Biochemist: Let's start with the surface our binder covers. The target is asparagine synthetase B from Flammeovirgaceae, possibly just one domain of it, and the binder is a nanobody. Both are numbered sequentially along the chains shown, not by an antibody scheme.
Target sequence: MKNMMIKYIHSLILLISFFCLQLNAQELEHKPRKSETGLATYTMGDGTYVKVTYGRPKMKSDFDTKFGVSVPWRKLWRFGDDDATEITVTEKVTLAGQPLEAGTYSLYAIPDTAEWTLIVNKAVGQWGTFKYDQSKDVFRVKLPSLNSFKIFKKFSIFLQEDPEGCNLVAIWQRVSIVAPIRKEEESE
Starting nanobody: QVQLVESGGGLVQPGGSLRLSCAASGFKFYLFDMNWYRQVPGQGLEWVTSIDLVSIGDYADSVKGRFTVSRDNPKSTVSLQMNSLKPEDTGVYYCMARGTGAGTIEHWGQGTQVTVSS

The two are predicted to dock like this:
């Protein structure tokens, strides 16, 4: 009787200890960020604010080709690393000629050699592309793939000043795209 | 029409400074890499510096540390600050816009004379 009760208590302690170890192991295996977090901001003359947050993946060397290798051509890409890239606009704008209401959106891309597709999506707080939902796309826009004469080892997003707003410039390796951000013209 | 107009050239003593400017019009300036070339007397056209879409510059070894290129997209201008000028820097300086998309498009300015004379 006494030895059987000790066995049951010992077995229960082992089960509780194993369960606690499994819970801790699962928490410890939460994936940390692999890349530096990037932030680009711009305030237009009328006070309209634009913010872009993104992960900054990095080439290991000048010979570490990413596009067409680890980032395949013609496939959905998180447009950064880790968390999905997010854009916030505080007023209605156009992005690459497409209307965009005030709010926060995820940005994805489909890279290609001559032309990229930039994708604006309503779902925010996403990690990578795992739960990408195309039905939540606000729009898709095609942008020419541009050449840089200098290698950018870290993926970089800039909000470049412009007389009519700003330009979203995304550049990595020798490749860039430019998406103009403009105030939508008022009717009349 | 596409136009690139250089200015700021002149005569300067060795060790002096000049600031060149290039005003662009007639194209989407923010889609172009901007470049400075020079024609040195008795020599061919020589690359001096380039500045990319995001204002990152690159320089010929002969001018590194002395010259600084910058761009102002709102004003559609590119500038070249030239410090510690040497007689070897004498020449006609040209601004050039290179398209970054498919197919190579180059637009050239008329040039501005820089003379470094003791």
């Amino acid at each position: 009787m006494k030895n059987m009760m000790i066995k049951y208590i010992h077995s229960l302690i082992l089960l509780i200890s194993f369960f606690c170890l499994q819970l801790n192991a699962q928490e410890l295996e939460h994936k940390p960020r692999k890349s530096e977090t990037g932030l680009a901001t711009y305030t237009m003359g009328d006070g309209t604010y634009v913010k872009v947050t993104y992960g900054r993946p990095k080439m290991k060397s000048d010979f570490d080709t990413k596009f067409g290798v680890s980032v395949p051509w013609r496939k959905l890409w998180r447009f950064g690393d880790d968390d999905a890239t997010e854009i916030t606009v505080t007023e209605k704008v156009t992005l690459a000629g497409q209307p965009l209401e005030a709010g926060t959106y995820s940005l994805y891309a489909i890279p290609d050699t001559a032309e990229w597709t930039l994708i604006v999506n309503k779902a925010v707080g996403q990690w990578g592309t795992f739960k990408y939902d195309q039905s939540k796309d606000v729009f898709r826009v095609k942008l020419p793939s541009l050449n840089s004469f200098k290698i950018f080892k870290k993926f970089s997003i800039f909000l470049q000043e412009d007389p009519e707003g700003c330009n979203l410039v995304a550049i990595w390796q020798r490749v860039s795209i430019v998406a103009p951000i403009r105030k939508e013209e008022e009717s009349e | 029409q596409v136009q690139l107009v250089e200015s700021g050239g002149g005569l300067v003593q060795p060790g002096g400074s000049l600031r060149l400017s290039c005003a662009a019009s007639g194209f989407k300036f923010y889609l172009f890499d901007m470049n400075w070339y020079r024609q040195v007397p008795g020599q061919g056209l020589e690359w001096v510096t380039s500045i990319d879409l995001v204002s990152i510059g690159d320089y010929a070894d002969s001018v590194k540390g002395r010259f600084t290129v910058s761009r102002d997209n709102p004003k559609s201008t590119v500038s070249l600050q030239m410090n510690s000028l040497k007689p070897e820097d004498t020449g006609v300086y040209y601004c050039m816009a290179r398209g970054t998309g498919a197919g190579t498009i180059e637009h050239w300015g008329q040039g501005t004379q820089v003379t470094v004379s003791s």
What does the nanobody sit on?

Structural biologist: It sits on a patch of strands and loops. The target's Phe149, Phe152, Phe158, Val169 and Val178 give it a greasy character, while Lys150, Glu161 and Arg182 add charge around them. The loop from Ser145 to Lys150 runs through the middle. Every structure and every binding effect we discuss is a model's prediction, not a laboratory measurement.

Biochemist: Take T100N first, in CDR3. One small polar side chain replaces another.

Structural biologist: Predicted binding is unchanged, so the starting design remains the incumbent. Thr100 packs on the target's Leu146 and shares a backbone-to-backbone hydrogen bond with Asn147. Asn100 keeps that bond and adds a side-chain hydrogen bond to the backbone of Asn147, but gives up the Leu146 packing. The gain and the loss may roughly cancel.

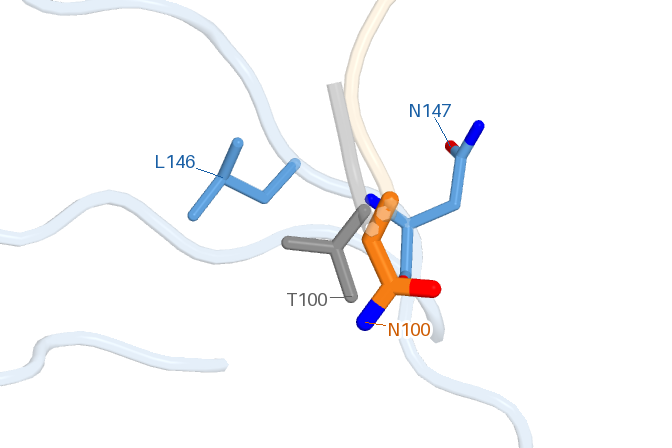
T100N in close-up, with the old side chain gray, the new one orange, and the target's Leu146 and Asn147 blue. In every panel, a dashed line is a polar contact in that particular model; the text goes by what most predictions agree on, which may be fewer bonds.

Biochemist: Next, Y30R in CDR1, an aromatic residue exchanged for a positively charged one.

Structural biologist: This variant is far less likely to bind, by the model, and the incumbent stays. Tyr30 lies against the target's Asn167, Val178 and Pro180. With Arg30 the model finds no placement it trusts, so there are no new contacts to read. Losing the aromatic ring is a likely reason.

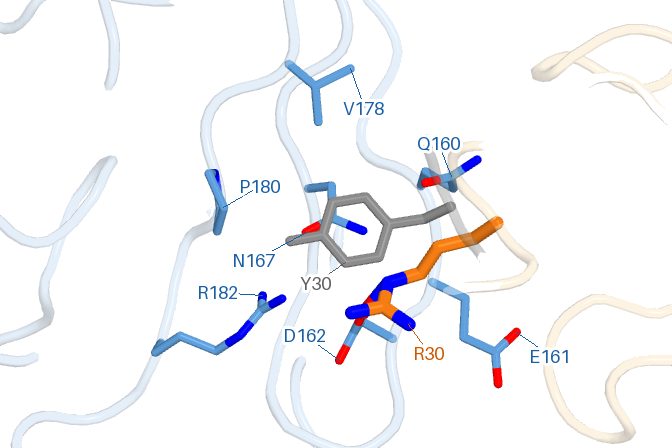
Y30R in close-up, with the target's Asn167, Val178, Pro180 and Arg182 among the residues drawn.

Biochemist: D33E, also in CDR1, keeps the negative charge and lengthens the side chain.

Structural biologist: The model ranks it level with the incumbent, which is kept. Asp33 packs on the target's Phe149. Glu33 still does, and also reaches Ser148 and hydrogen-bonds to the backbone of Phe149. The longer side chain probably explains the extra reach, but the added contacts bring no predicted gain by themselves.

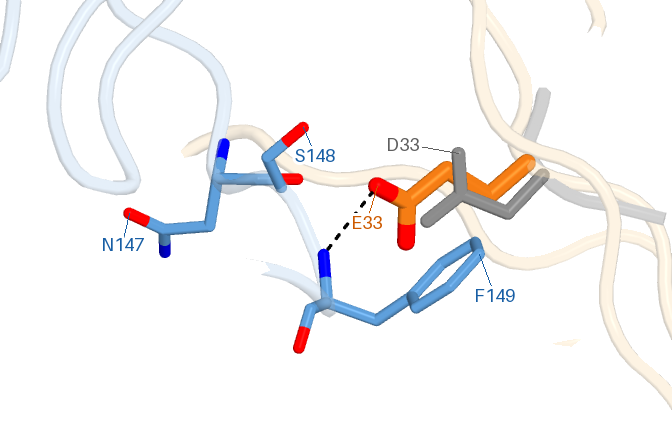
D33E in close-up, beside the target's Asn147, Ser148 and Phe149.

Biochemist: In CDR2, what does I56Q do? It trades a greasy side chain for a polar one.

Structural biologist: It outperforms the incumbent in silico and replaces it, so Gln56 is carried forward. The listed contacts do not change: Ile56 and Gln56 both pack on the target's Lys150 and Phe152. They can't explain the gain, though a polar side chain may simply be more at ease beside a charged lysine.

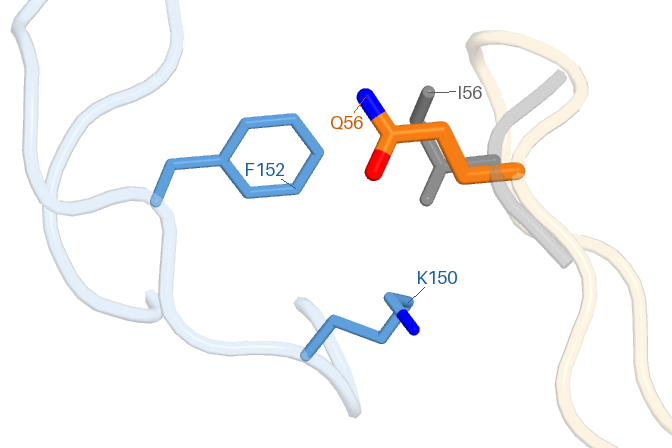
I56Q in close-up, with the target's Lys150 and Phe152.

Biochemist: Back to position 100, with T100F. Now the side chain is large and aromatic.

Structural biologist: That mutation is expected to hurt, and the incumbent holds. Phe100 packs on the target's Asn147 but loses both the Leu146 packing and the backbone hydrogen bond to Asn147. Elsewhere, Gln56 gains a hydrogen bond to Lys150 and Asp58 packs on Phe149, which evidently doesn't compensate. The ring may be too bulky for the backbone to stay in place.

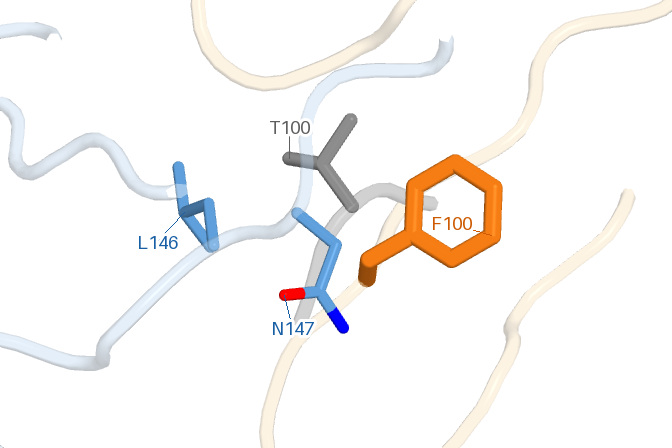
T100F in close-up, with the target's Leu146 and Asn147.

Biochemist: Now four mutations together, all in CDR2: S50Y, D52Y, G57S and D58M.

Structural biologist: Predicted binding is sharply reduced, and the incumbent is retained. Ser50 and Asp52 both pack on the target's Phe149, Asp58 grazes it, and Gly57 only brushes Lys150. The variant has no placement the model trusts. Two added tyrosines could crowd the space around Phe149, but the set can't say which mutation does the damage.

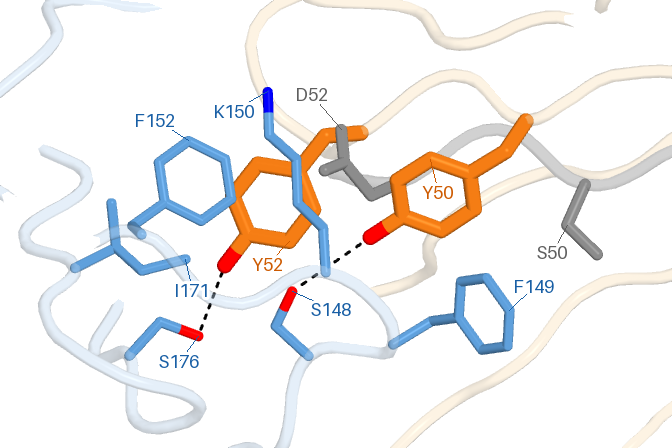
S50Y and D52Y in close-up, with the target's Phe149, Lys150 and Phe152 among the residues drawn.

Biochemist: Another set of four spans all three loops: Y30N, L31K, V54P and T100S.

Structural biologist: The model puts this variant far behind the incumbent, which stays. Tyr30 and Leu31 both pack on the target's Val178, and Val54 packs on Phe152, Phe158 and Val169. The new set yields no reliable pose. Removing several greasy contacts at once is a plausible cause, though the blame can't be divided.

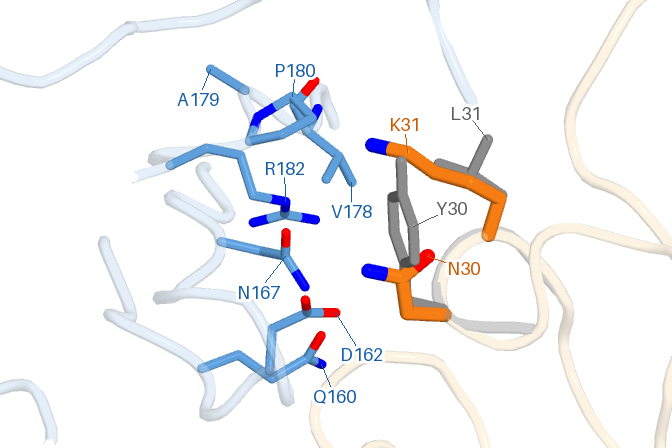
Y30N and L31K, laid onto the earlier design's pose, near the target's Asn167, Val178 and Pro180.

Biochemist: And Y30D alone, with a small, negatively charged residue?

Structural biologist: It is predicted to impair binding severely, so the incumbent is unchanged. The contacts with the target's Asn167, Val178 and Pro180 can no longer be placed with confidence. Arginine fails here too, so the sign of the charge doesn't look decisive; the missing ring fits both results.

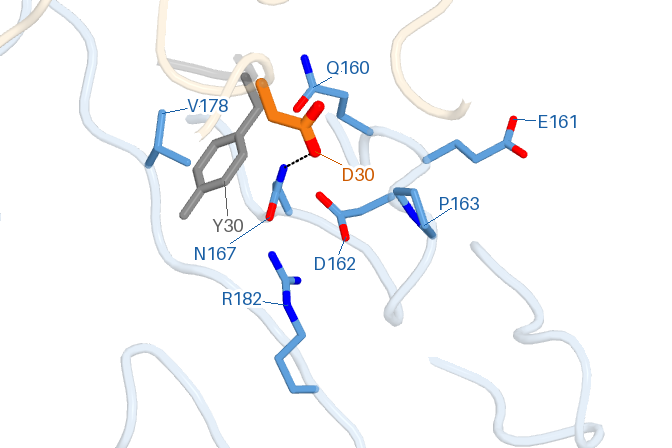
Y30D in close-up, with the target's Asn167, Val178 and Arg182 among the residues drawn.

Biochemist: Consider Y30R again, this time with L31F, D33F and G57S.

Structural biologist: The combination is much less likely to bind, by the model, and isn't carried forward. Again no pose is trustworthy. Y30R is already very damaging alone, which may be enough to account for this, so the variant says little about the other three mutations.

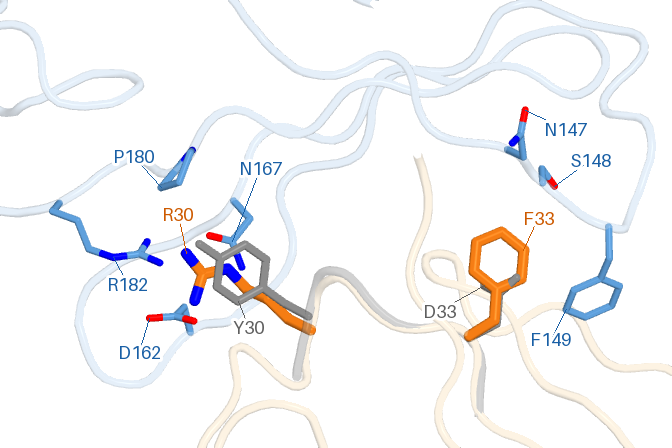
Y30R and D33F, laid onto the earlier design's pose, near the target's Phe149, Asn167 and Pro180.

Biochemist: D52N in CDR2 removes a charge and hardly alters the size.

Structural biologist: It makes no real difference in silico, and the incumbent stays. Asn52 packs on the target's Phe149 just as Asp52 does. Val54 also picks up Ile171, and Thr100 picks up Asn147, without a predicted benefit. The negative charge at 52 seems dispensable.

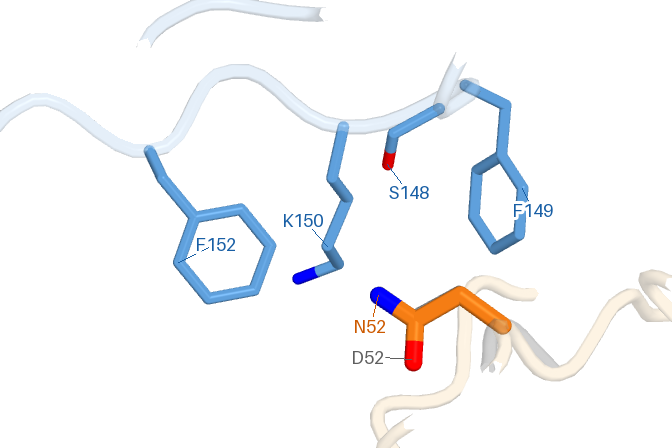
D52N in close-up, beside the target's Ser148, Phe149, Lys150 and Phe152.

Biochemist: What about T100L, greasy but not aromatic?

Structural biologist: Predicted binding holds level, so the incumbent is kept. Leu100 packs on the target's Leu146 and Asn147 and preserves the backbone hydrogen bond to Asn147. Asparagine keeps that bond as well, and phenylalanine, which loses it, fares worse. The bond may therefore matter more than the side chain's polarity.

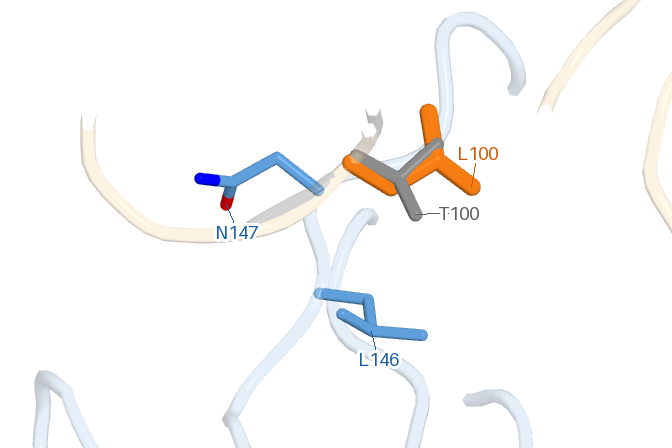
T100L in close-up, with the target's Leu146 and Asn147.

Biochemist: Four more at once: D52K and V54F in CDR2, T100Y and G101E in CDR3.

Structural biologist: This variant underperforms by a wide margin in silico, and the incumbent remains. Before the change, Val54 packs on the target's Phe152, Phe158 and Val169, while Gly101 skims the loop from Ser145 to Asn147. Afterwards no pose is dependable. Added bulk and altered charge are both possible causes, and nothing here separates them.

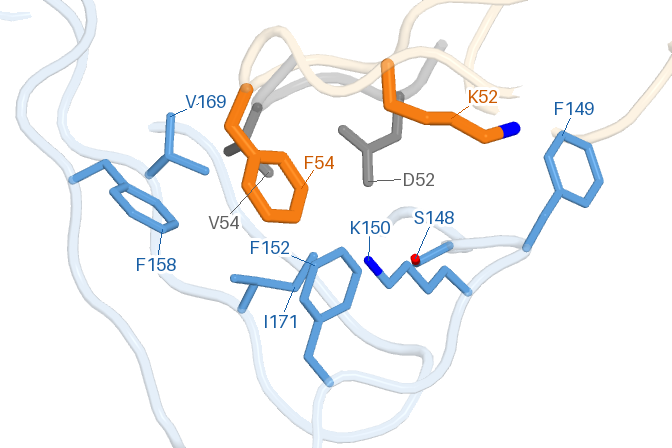
D52K and V54F in close-up, with the target's Phe149, Phe152, Phe158 and Val169 among the residues drawn.

Biochemist: G57Q, then: a glycine in CDR2 gains a long polar side chain.

Structural biologist: The model expects it to hurt, and the incumbent stands. Gly57 touches the target's Lys150 only lightly, and so does Gln57. The contacts don't explain the drop.

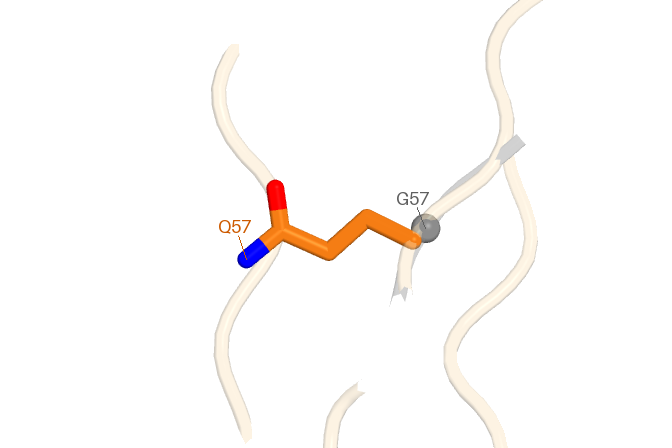
G57Q in close-up, where no target residue is near enough to be drawn.

Biochemist: Y30V puts a small, uncharged, greasy residue at position 30.

Structural biologist: It is predicted to bind far less well, and the incumbent is kept. Valine is greasy, yet the model still can't settle the pose against the target's Asn167, Val178 and Pro180. Greasiness alone seems insufficient; the size and aromaticity of tyrosine look important.

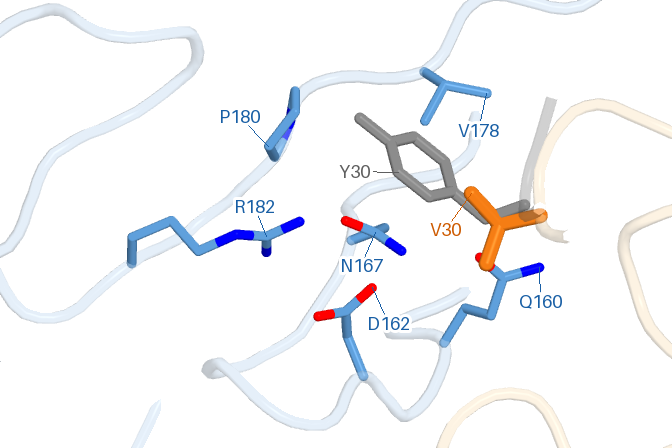
Y30V in close-up, with the target's Asn167, Val178 and Pro180 among the residues drawn.

Biochemist: Now D33E and T100N together, along with G103T and T104I in CDR3.

Structural biologist: Predicted binding is improved, and all four mutations enter the new incumbent. Glu33 packs on the target's Ser148 and Phe149 and hydrogen-bonds to the backbone of Phe149. Asn100 keeps the backbone bond to Asn147 and adds its side-chain one. Positions 103 and 104 have no steady target contact before or after. D33E and T100N are each neutral alone in the starting design, so the credit belongs to the set.

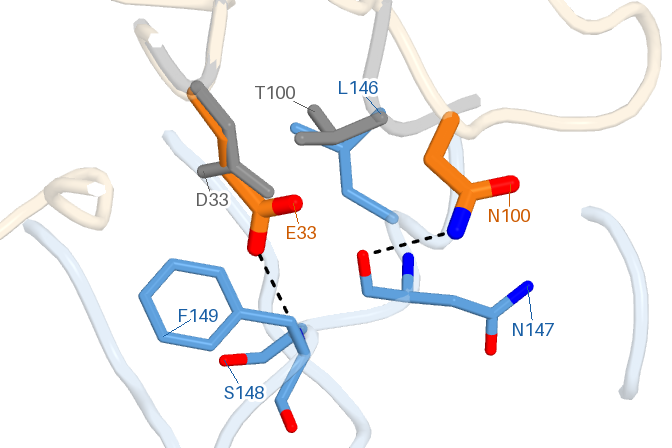
D33E and T100N in close-up, with the target's Leu146, Asn147, Ser148 and Phe149.

Biochemist: I51S in CDR2 replaces a greasy side chain with a small polar one.

Structural biologist: It is expected to hurt badly, so the incumbent stays. Ile51 only grazes the target's Phe149, and Ser51 has no steady contact. Glu33 also loses its packing on Ser148. Those losses look too small for so large a drop; perhaps Ile51 mainly supports the nanobody's own loops.

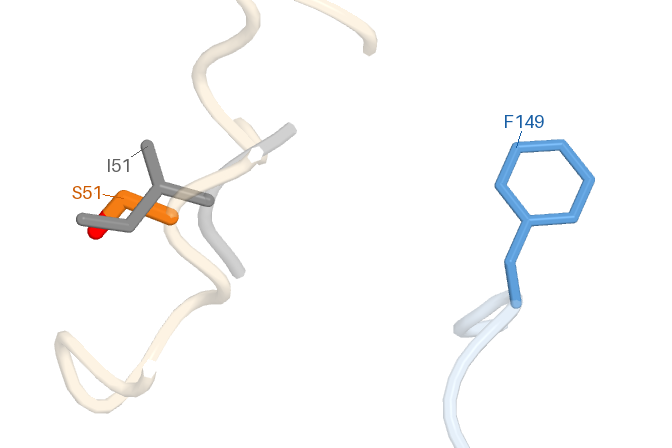
I51S in close-up, with the target's Phe149.

Biochemist: G99Y, in CDR3, gives a bare glycine a large aromatic side chain.

Structural biologist: This one is far more likely to bind, by the model, and becomes the incumbent. Gly99 has no steady target contact, whereas Tyr99 packs on the target's Leu146. A broad aromatic surface against a greasy leucine is a reasonable explanation.

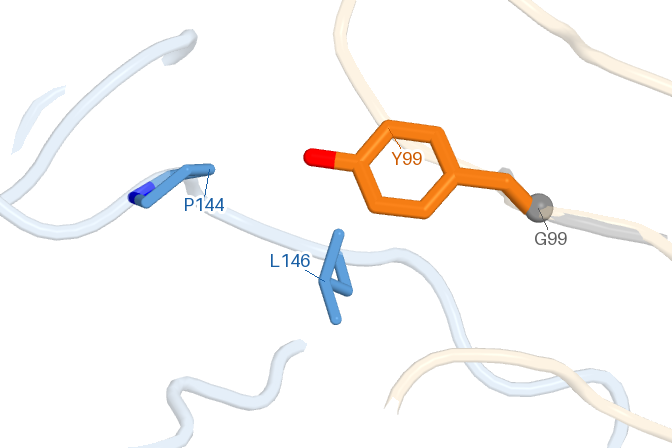
G99Y in close-up, with the target's Pro144 and Leu146.

Biochemist: And I51L, which swaps one greasy side chain for another of similar size?

Structural biologist: The model sees no meaningful change, and the incumbent is kept. Leu51 grazes the target's Phe149 as Ile51 does. Set against the serine result, this suggests that position 51 needs greasy bulk rather than isoleucine specifically.

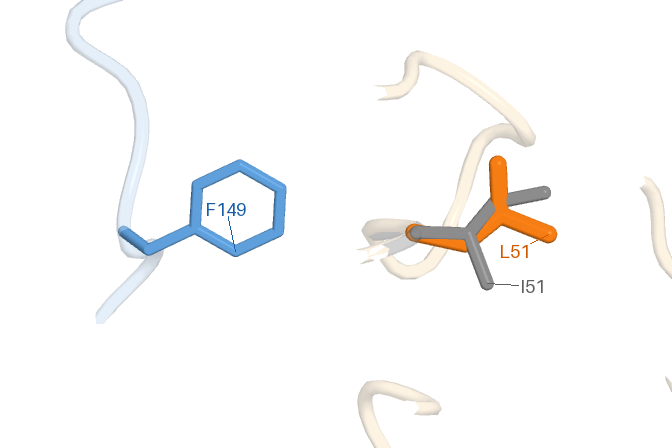
I51L in close-up, with the target's Phe149.

Biochemist: So which design finishes on top?

Structural biologist: The G99Y variant, which also carries D33E, I56Q, T100N, G103T and T104I. It is predicted to bind far better than the starting design, and its modelled interface is confident.
Final nanobody: QVQLVESGGGLVQPGGSLRLSCAASGFKFYLFEMNWYRQVPGQGLEWVTSIDLVSQGDYADSVKGRFTVSRDNPKSTVSLQMNSLKPEDTGVYYCMARYNGATIIEHWGQGTQVTVSS

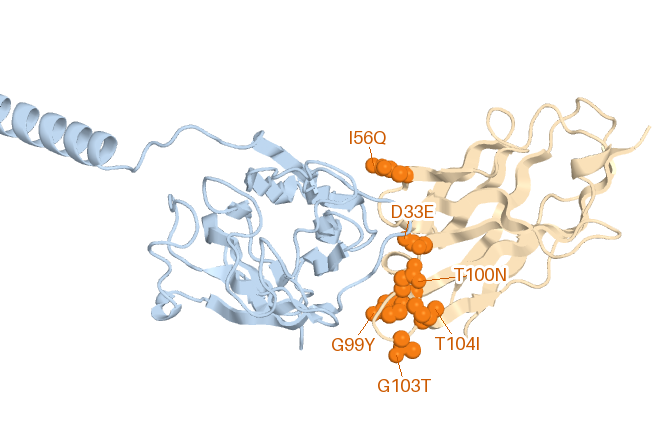
The whole final complex, with the target pale blue, the binder pale orange, and the side chains that differ from the start as orange spheres.

Biochemist: What does this target want from a binder, then?

Structural biologist: The predictions favor a tyrosine at binder position 30, against the target's Asn167, Val178 and Pro180; arginine, aspartate and valine each fail there alone. They favor greasy bulk at 51, and an aromatic side chain at 99 to cover Leu146. Position 100 tolerates threonine, asparagine or leucine, all of which keep the backbone bond to Asn147, but phenylalanine is best avoided. Glutamine beats isoleucine at 56, beside Lys150.

Biochemist: And where should a designer stay cautious?

Structural biologist: At 33, aspartate and glutamate look equivalent alone, and glutamate's part in the improved set is unresolved. At 52, aspartate and asparagine are interchangeable, while lysine and tyrosine appear only in failed sets. Glycine is the safer choice at 57, since glutamine hurts there. Leu31 and Val54 pack on greasy target residues and are sensible to keep, but their replacements are never tested alone. In general, the predictions favor keeping the greasy contacts and the Asn147 backbone bond, and avoiding wholesale changes in the loops that hold them.